Q: The target is proteasome assembly chaperone 3 from Sphaeropleales, possibly one domain of it: MSTASSSIPAGFPVAVKSVAVDIDGLATDIIINTYLDAIVLIASQLGTMGTIIQAKQDATFEGKTTFSTSVLVGKRDEPLLTVAARQLVEHANSKGITKPLLCCLAFKEHTLETVKQLLAVVKEQQLL

The starting nanobody, numbered sequentially like the target: QVQLVESGGGLVQAGGSLRLSCAASGSNADIFITGWYRQAPGKQRELVAAITSRGKPSYADSVKGRFTISRDNAKNTVYLQMNSLKPGDTAVYYCNLDEPRGPKNRWYWGQGTQVTVSS

Folding the sequences together gives this model.
């Protein structure tokens, strides 16, 4: 269980983490802004917001945790971005984080290798 | 509710082929199965192949040219044809189902099917 963020007013980030890395040979900024009630993850190669996907844990029933995604901005049938958001929220949940995750993803190419490299950076740099 | 059934796993010699199936039942909506993952003992689960609702495939580099993902919308089934199998492909293979619910997609995991490739 986490008690983080309880002393910080809504609208201010509790924590900010950022890295600049190369993914698929392209400069990529990854920014994690943690707020009281949500986490915003930005991964951008294009200097734009790209596709915005909310990923969150649904209610746990009989010990079974389920998750869902919602595309807020951008194409709704983009499985590789949805896969990225799913794996990010599942990873966060494995660390005890139950806040919704807002993923702002802007990559030049959407490939399985892009998703793998993003996840590797998030895990190796302990951003979530 | 929605149920996923993976099938087609088994024991095969290196160089052989297997065809995995993932069938979804228990929903009256277009069930959209997004892809196949695998997990070898002591390893993290990794994405192997994904497919869009319109049938566009994507593959991990480790399986390109050997694996083919496809979808039969009439049967709500996604297939993974695995050719030129190597011992390194030994893993439990899981399908992942995406269920549209208005603006949301909820996803589910299957139980997995064991693939063992012997040399």
């Amino acid at each position: 269980m986490s008690t983080a963020s309880s002393s910080i007013p809504a609208g201010f980030p509790v924590a900010v983490k950022s890295v600049a890395v190369d993914i698929d040979g392209l400069a990529t900024d990854i920014i994690i802004n943690t707020y009281l009630d949500a986490i915003v993850l930005i991964a951008s190669q294009l200097g734009t917001m790209g596709t915005i996907i909310q990923a969150k844990q649904d209610a746990t029933f009989e010990g079974k945790t389920t998750f869902s995604t919602s595309v807020l901005v951008g194409k709704r049938d983009e499985p590789l971005l949805t896969v990225a958001a799913r794996q990010l929220v599942e990873h966060a949940n494995s660390k005890g984080i139950t806040k919704p995750l807002l993923c702002c993803l802007a990559f030049k190419e959407h490939t399985l290798e892009t998703v793998k490299q993003l996840l590797a950076v998030v895990k190796e740099q302990q951003l979530l | 509710q929605v149920q996923l059934v993976e099938s087609g796993g088994g024991l095969v010699q290196a160089g052989g082929s297997l065809r995995l199936s993932c069938a979804a039942s228990g929903s009256n909506a277009d069930i959209f199965i997004t892809g196949w993952y695998r997990q070898a003992p002591g390893k993290q689960r990794e994405l192997v192949a994904a497919i869009t609702s319109r049938g566009k495939p994507s593959y991990a580099d480790s399986v390109k040219g050997r694996f083919t993902i496809s979808r039969d919308n009439a049967k709500n089934t996604v297939y993974l044809q695995m050719n030129s199998l190597k011992p390194g492909d030994t893993a439990v293979y899981y399908c992942n189902l995406d269920e549209p619910r208005g603006p949301k997609n909820r996803w589910y995991w299957g139980q997995g099917t064991q693939v063992t490739v012997s040399s």

A: All structures and binding effects here are computed estimates that only experiments could confirm.

Q: How does the first trial, Arg106His, affect the bound state?

A: It is predicted to stabilise it. In the binder's CDR3, Arg106 forms a salt bridge with Asp58 on a target strand. Histidine hydrogen-bonds to that aspartate and also rests against target Ser68, so a compact ring may suit this surface better than a long, flexible chain. This variant becomes the parent, the best design so far and the base for further replacements.

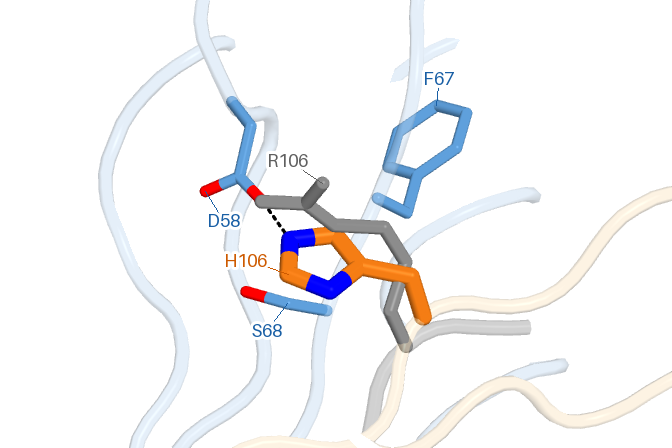
Arg106His near target Asp58, Phe67 and Ser68, with the old side chain gray, the new one orange and target residues blue. The close-ups each come from a single predicted structure, whose polar contacts are dashed; the description keeps to bonds found in a majority of the models.

Q: After Thr52Asn+His106Asn, how well does the nanobody bind?

A: Probably far less well than the parent. Thr52 in CDR2 lies against Pro79 in a target helix, and His106 contacts target Asp58 and Ser68. The variant has no reliable predicted pose. Asparagine lacks both threonine's methyl group and histidine's ring, so either replacement could cost packing.

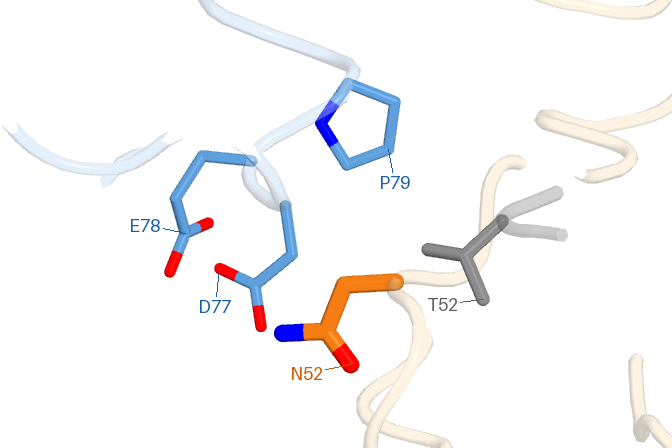
Thr52Asn beside target Asp77, Glu78 and Pro79.

Q: Where does His106Phe+Trp107Tyr land relative to the parent?

A: Above it in the predictions, so both replacements carry forward. Phe106 gives up the hydrogen bond to target Asp58 but packs against Asp58, Thr66 and Ser68. Next to it in CDR3, Tyr107 keeps tryptophan's contacts with target Phe67 and Arg86 and its hydrogen bond to Glu90. It loses Ser68, Thr69 and Val89, but adds a backbone hydrogen bond with Thr66. Binder Lys104 also gains a salt bridge to target Asp58, perhaps supplying the polar partner that phenylalanine cannot be. Neither replacement can be credited alone.

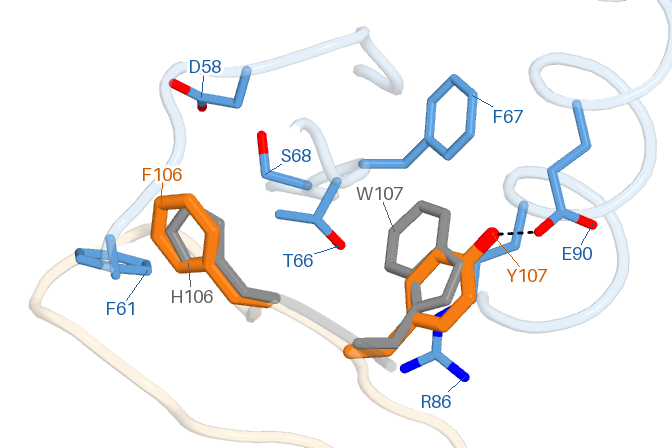
His106Phe+Trp107Tyr among target Asp58, Thr66, Phe67, Ser68, Arg86 and Glu90.

Q: Would Thr52Lys+Asp98Gln be a gain or a loss for binding?

A: A large predicted loss, with no dependable pose. Lysine puts a long, charged chain where Thr52 meets target Pro79. Glutamine removes the charge with which CDR3's Asp98 pairs with Arg86 on a target helix. Either could be responsible.

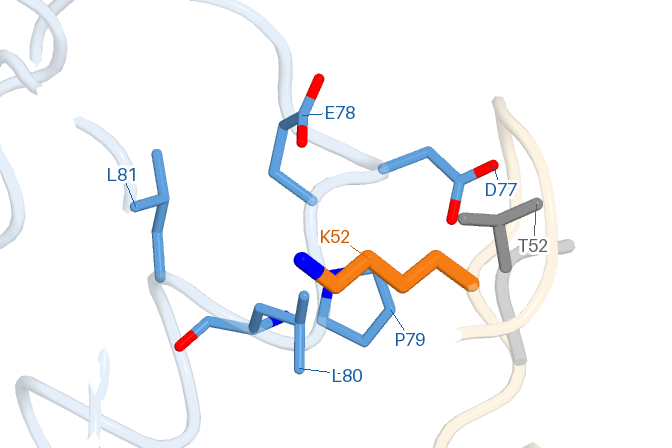
Thr52Lys laid onto the parent's pose, near target Glu78, Pro79 and Leu80.

Q: Would ordering Tyr59Arg+Asp98Ser give me a better binder?

A: No, a worse one is expected. In CDR2, Tyr59 only grazes target Leu112, and arginine merely brushes Leu112 and Glu113. Ser98 loses the salt bridge to target Arg86 and finds no steady partner, a plausible but unisolated cause. Binder Tyr107 also shifts its packing from target Phe67 and Glu90 to Ser68 and Thr69.

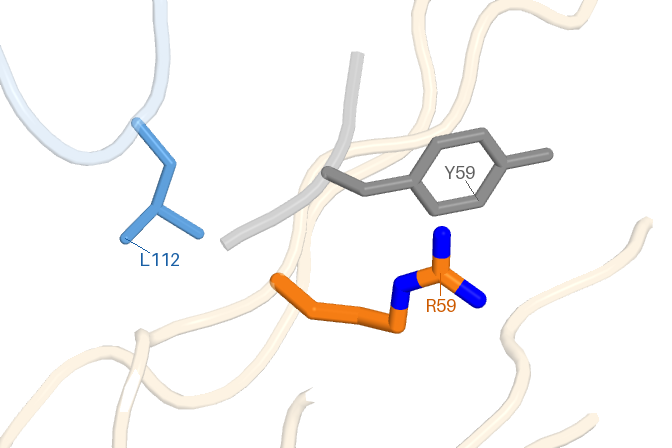
Tyr59Arg beside target Leu112.

Q: How would you characterise the impact of Ser58Asp+Asp98Glu on the bound state?

A: It is predicted to be greatly stabilised, and this becomes the parent. The binder's Ser58, in CDR2, packs against target Leu80 and Leu112. Aspartate keeps the Leu112 contact and hydrogen-bonds to that residue's backbone, near the start of a helix, where exposed amide groups often welcome a carboxylate. Glu98 loses the salt bridge to target Arg86 and only skims Thr82. Binder Tyr107 trades packing on target Phe67 and Glu90 for packing and a hydrogen bond at Thr69. The new bond to Leu112 is an appealing explanation, but the replacements come together.

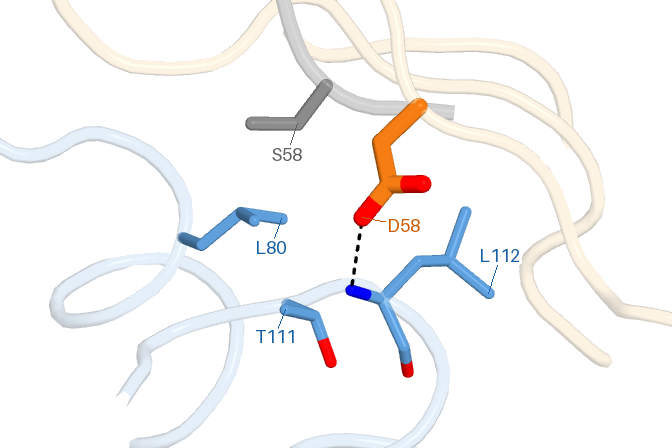
Ser58Asp with target Leu80, Thr111 and Leu112.

Q: How well does it bind after Lys104Thr+Asn105Asp?

A: Probably much less well. In CDR3, Thr104 exchanges lysine's salt bridge to target Asp58 for a hydrogen bond to Ser70. Asp105 keeps asparagine's backbone pairing with target Thr69. Binder Gln1 and Tyr108 lose their contacts with target Glu62 and Thr60. Removing a positive charge and adding a negative one may suit this stretch poorly, even though it ends lysine's close approach to target Lys56.

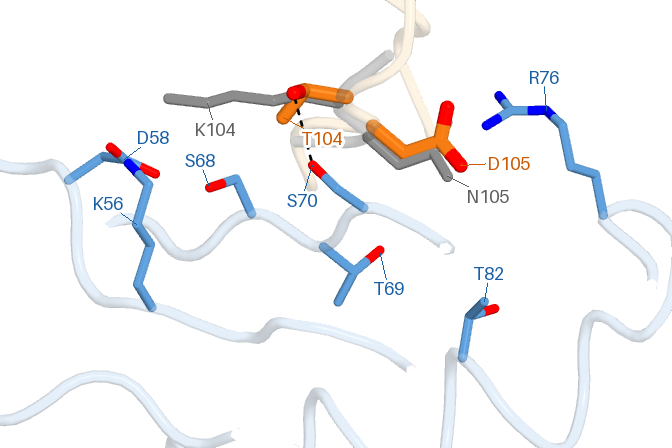
Lys104Thr+Asn105Asp near target Lys56, Asp58, Thr69 and Ser70.

Q: Where does Asn96Tyr+Glu98Tyr fall against the parent?

A: Far below it by prediction, with no convincing pose. Asn96 in CDR3 hydrogen-bonds to target Arg86, while Glu98 lightly touches Thr82. Two bulky rings may crowd this helix face, and they also remove an amide and a negative charge from near the arginine.

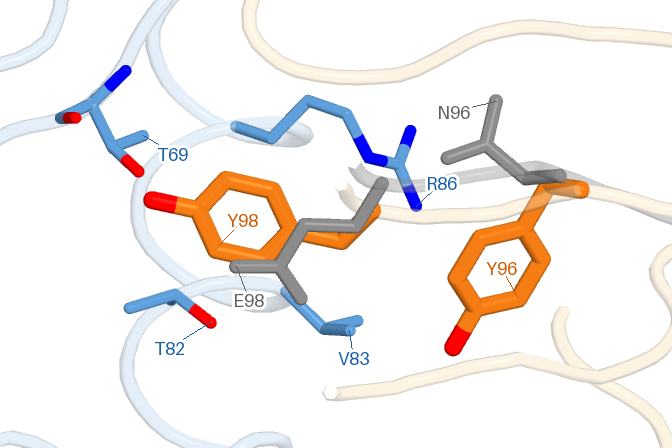
Asn96Tyr+Glu98Tyr laid onto the parent's pose, by target Thr82, Val83 and Arg86.

Q: Is Lys104Thr+Tyr107Phe a gain or a loss?

A: A predicted loss. Thr104 again bonds to target Ser70 in place of the Asp58 salt bridge. Phe107 still packs against target Ser68, Thr69 and Arg86, but tyrosine's hydrogen bonds with Thr66, Phe67 and Thr69 disappear. Binder Ile33 picks up target Pro79 and Val83, while Gln1, Phe106 and Tyr108 lose contacts. The added packing apparently fails to compensate for a looser hold on the strands.

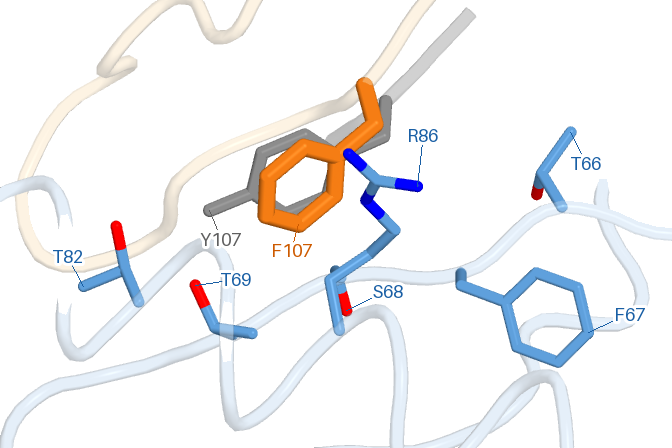
Tyr107Phe with target Thr66, Phe67, Ser68, Thr69 and Arg86.

Q: Would I get a better binder by ordering Glu98Ser?

A: No, a worse one is predicted. Glu98 has only a glancing contact with target Thr82, and serine has no steady contact, so contacts explain little. A negative charge near target Arg86 may help even without a salt bridge, which fits the setbacks in the other trials that remove it.

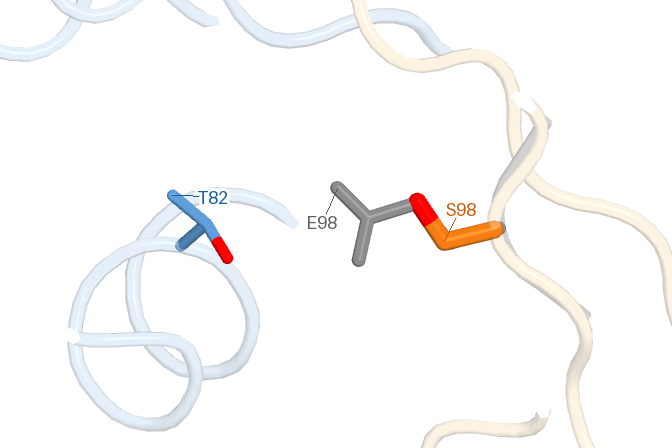
Glu98Ser beside target Thr82.

Q: What does Glu98Gln+Tyr107Phe do to the bound state?

A: It is predicted to destabilise it severely, leaving no trustworthy pose. Glutamine keeps glutamate's size near target Thr82 but not its charge, and phenylalanine lacks the hydroxyl available for bonding to target Thr69. Both changes are small in shape, which suggests that polar chemistry matters at one or both positions.

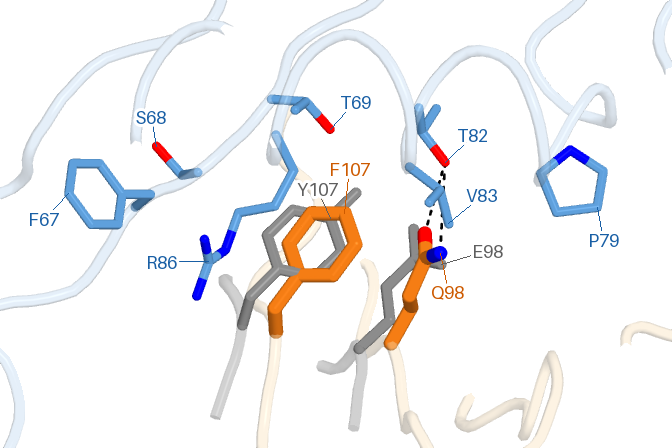
Glu98Gln+Tyr107Phe near target Thr69, Thr82 and Arg86.

Q: After Arg54Lys, how well does it bind?

A: Probably about as well as before, and the parent stays. Neither side chain at this CDR2 position makes steady contact with the target, and the positive charge is kept, so little seems to change.

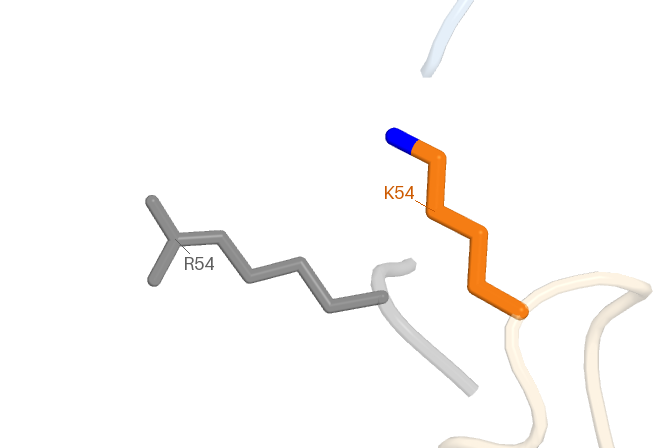
Arg54Lys with the parent laid onto the new pose and no target residue close enough to draw.

Q: Where does Thr34Pro+Tyr59Arg stand relative to the parent?

A: Below it in the predictions. In CDR1, Pro34 packs against target Val83 just as threonine does, and Arg59 grazes target Leu112 just as tyrosine does. The contacts do not explain the drop. Proline might strain the binder's backbone, or losing the tyrosine might unsettle CDR2.

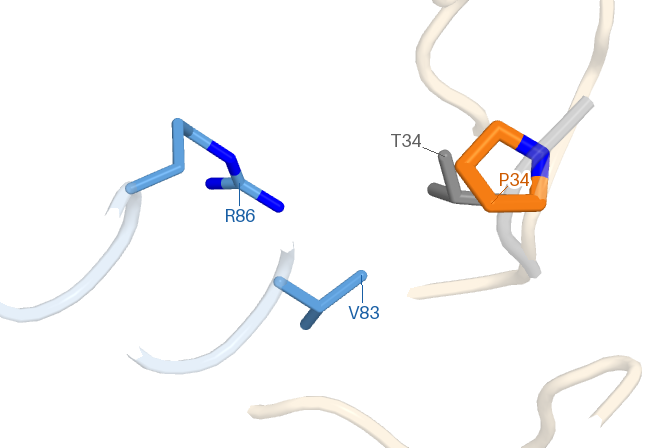
Thr34Pro near target Val83 and Arg86.

Q: Would Asp58Glu in the binder be a gain or a loss?

A: A large predicted loss. Glutamate packs against target Leu80 and Leu112 but loses the hydrogen bond to the Leu112 backbone. Binder Asn96 also loses its bond to target Arg86. The charge is unchanged, so reach seems decisive: one extra methylene probably carries the carboxylate past its partner.

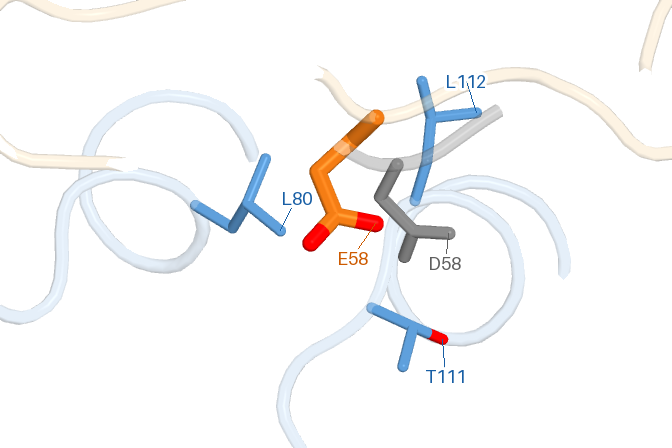
Binder Asp58Glu with target Leu80, Thr111 and Leu112.

Q: Would ordering Tyr107Gln+Tyr108His get me a better binder?

A: No, a much worse one is expected. Gln107 keeps the backbone bond with target Thr66 and the Arg86 contact, and bonds to Glu90, but lets go of Phe67, Ser68 and Thr69. Its CDR3 neighbour His108 loses tyrosine's packing on target Thr60. Binder Glu98 gains a salt bridge to target Arg86, yet framework residues Tyr37, Glu46 and Asp61 lose their bonds to target Arg86, Lys116 and Glu113, respectively. The tyrosine rings may help seat the whole nanobody.

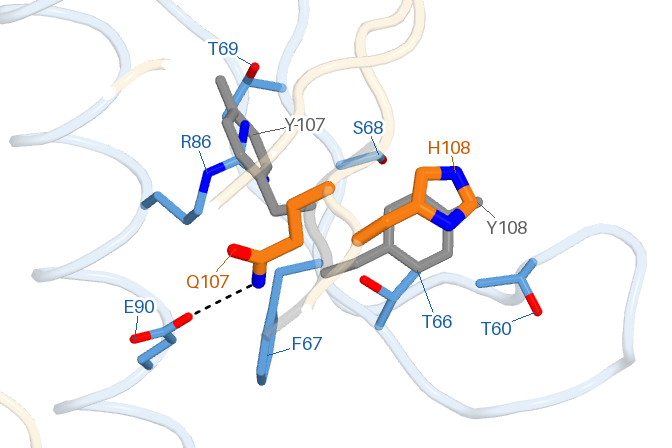
Tyr107Gln+Tyr108His among target Thr60, Thr66, Thr69, Arg86 and Glu90.

Q: How does Tyr59Leu+Arg101Trp affect the bound state?

A: It is predicted to be strongly destabilised, with no credible pose. Tyr59 only skims target Leu112, and Arg101 in CDR3 brushes target Ala59, Thr60 and Phe61. Such light contacts do not account for the loss, though either replacement could alter a loop's shape.

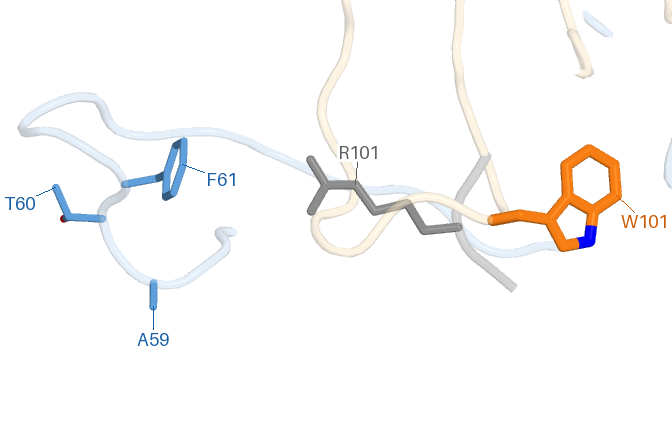
Arg101Trp near target Ala59, Thr60 and Phe61.

Q: How well does it bind after Phe106Asp?

A: Probably far less well, and no reliable pose emerges. Phe106 lies against target Asp58 and Ser68. Aspartate removes that ring and would put a negative charge beside the target's own. Repulsion and lost packing are likely reasons, consistent with this position accepting arginine, histidine and phenylalanine.

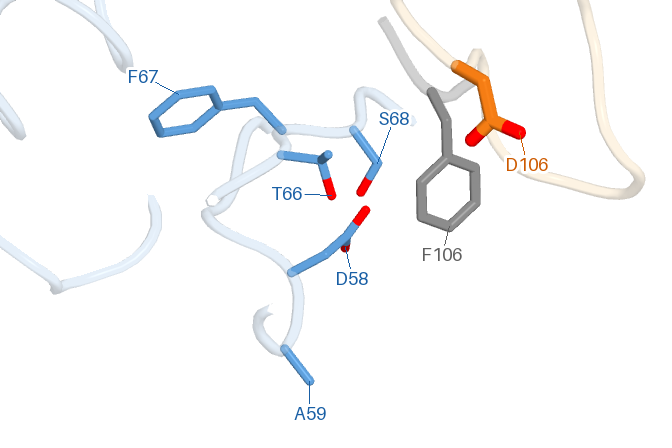
Phe106Asp near target Asp58, Thr66 and Ser68.

Q: Which design is best overall?

A: The parent from the sixth trial, carrying Ser58Asp+Asp98Glu+Arg106Phe+Trp107Tyr relative to the start. It is predicted to bind far better than the starting nanobody, with moderate confidence in the modelled interface.

Its sequence is: QVQLVESGGGLVQAGGSLRLSCAASGSNADIFITGWYRQAPGKQRELVAAITSRGKPDYADSVKGRFTISRDNAKNTVYLQMNSLKPGDTAVYYCNLEEPRGPKNFYYWGQGTQVTVSS

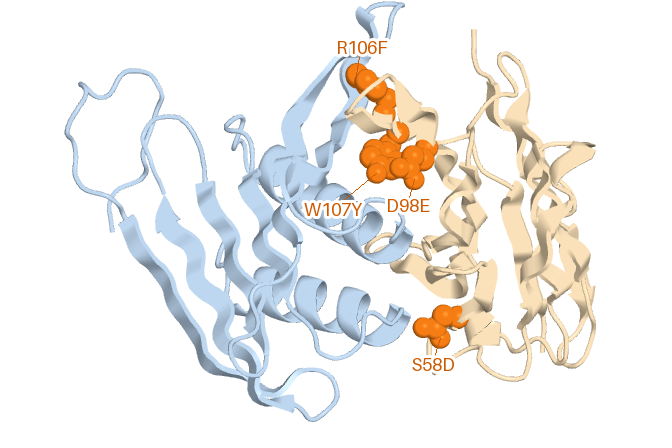
The whole final complex, with the target pale blue, the binder pale orange and side chains that differ from the start as orange spheres.

Q: What does this target want from a binder?

A: Along the target's strands, the predictions favor CDR3 backbone pairing with Phe67 and Thr69, a ring at binder position 106 against target Asp58 and Ser68, and tyrosine at 107 between Thr69 and Arg86. They also favor keeping binder Lys104 opposite target Asp58, although its replacement is never tested alone.

On the helices, they favor a short carboxylate at binder position 58 to meet the backbone of target Leu112, and an acidic residue at 98 near target Arg86. That arginine also bonds to binder Tyr37 and Asn96. Binder Phe32, Thr34 and Thr52 cover target Pro79, Val83 and Leu80, while the framework reaches Glu90, Glu113, Lys116 and Lys123.

The clearest things to avoid, by prediction, are glutamate at binder position 58, serine at 98 and aspartate at 106. Paired replacements suggest further caution about bulky rings at 96 and 98, longer polar chains at 52, and giving up the tyrosines at 59, 107 and 108.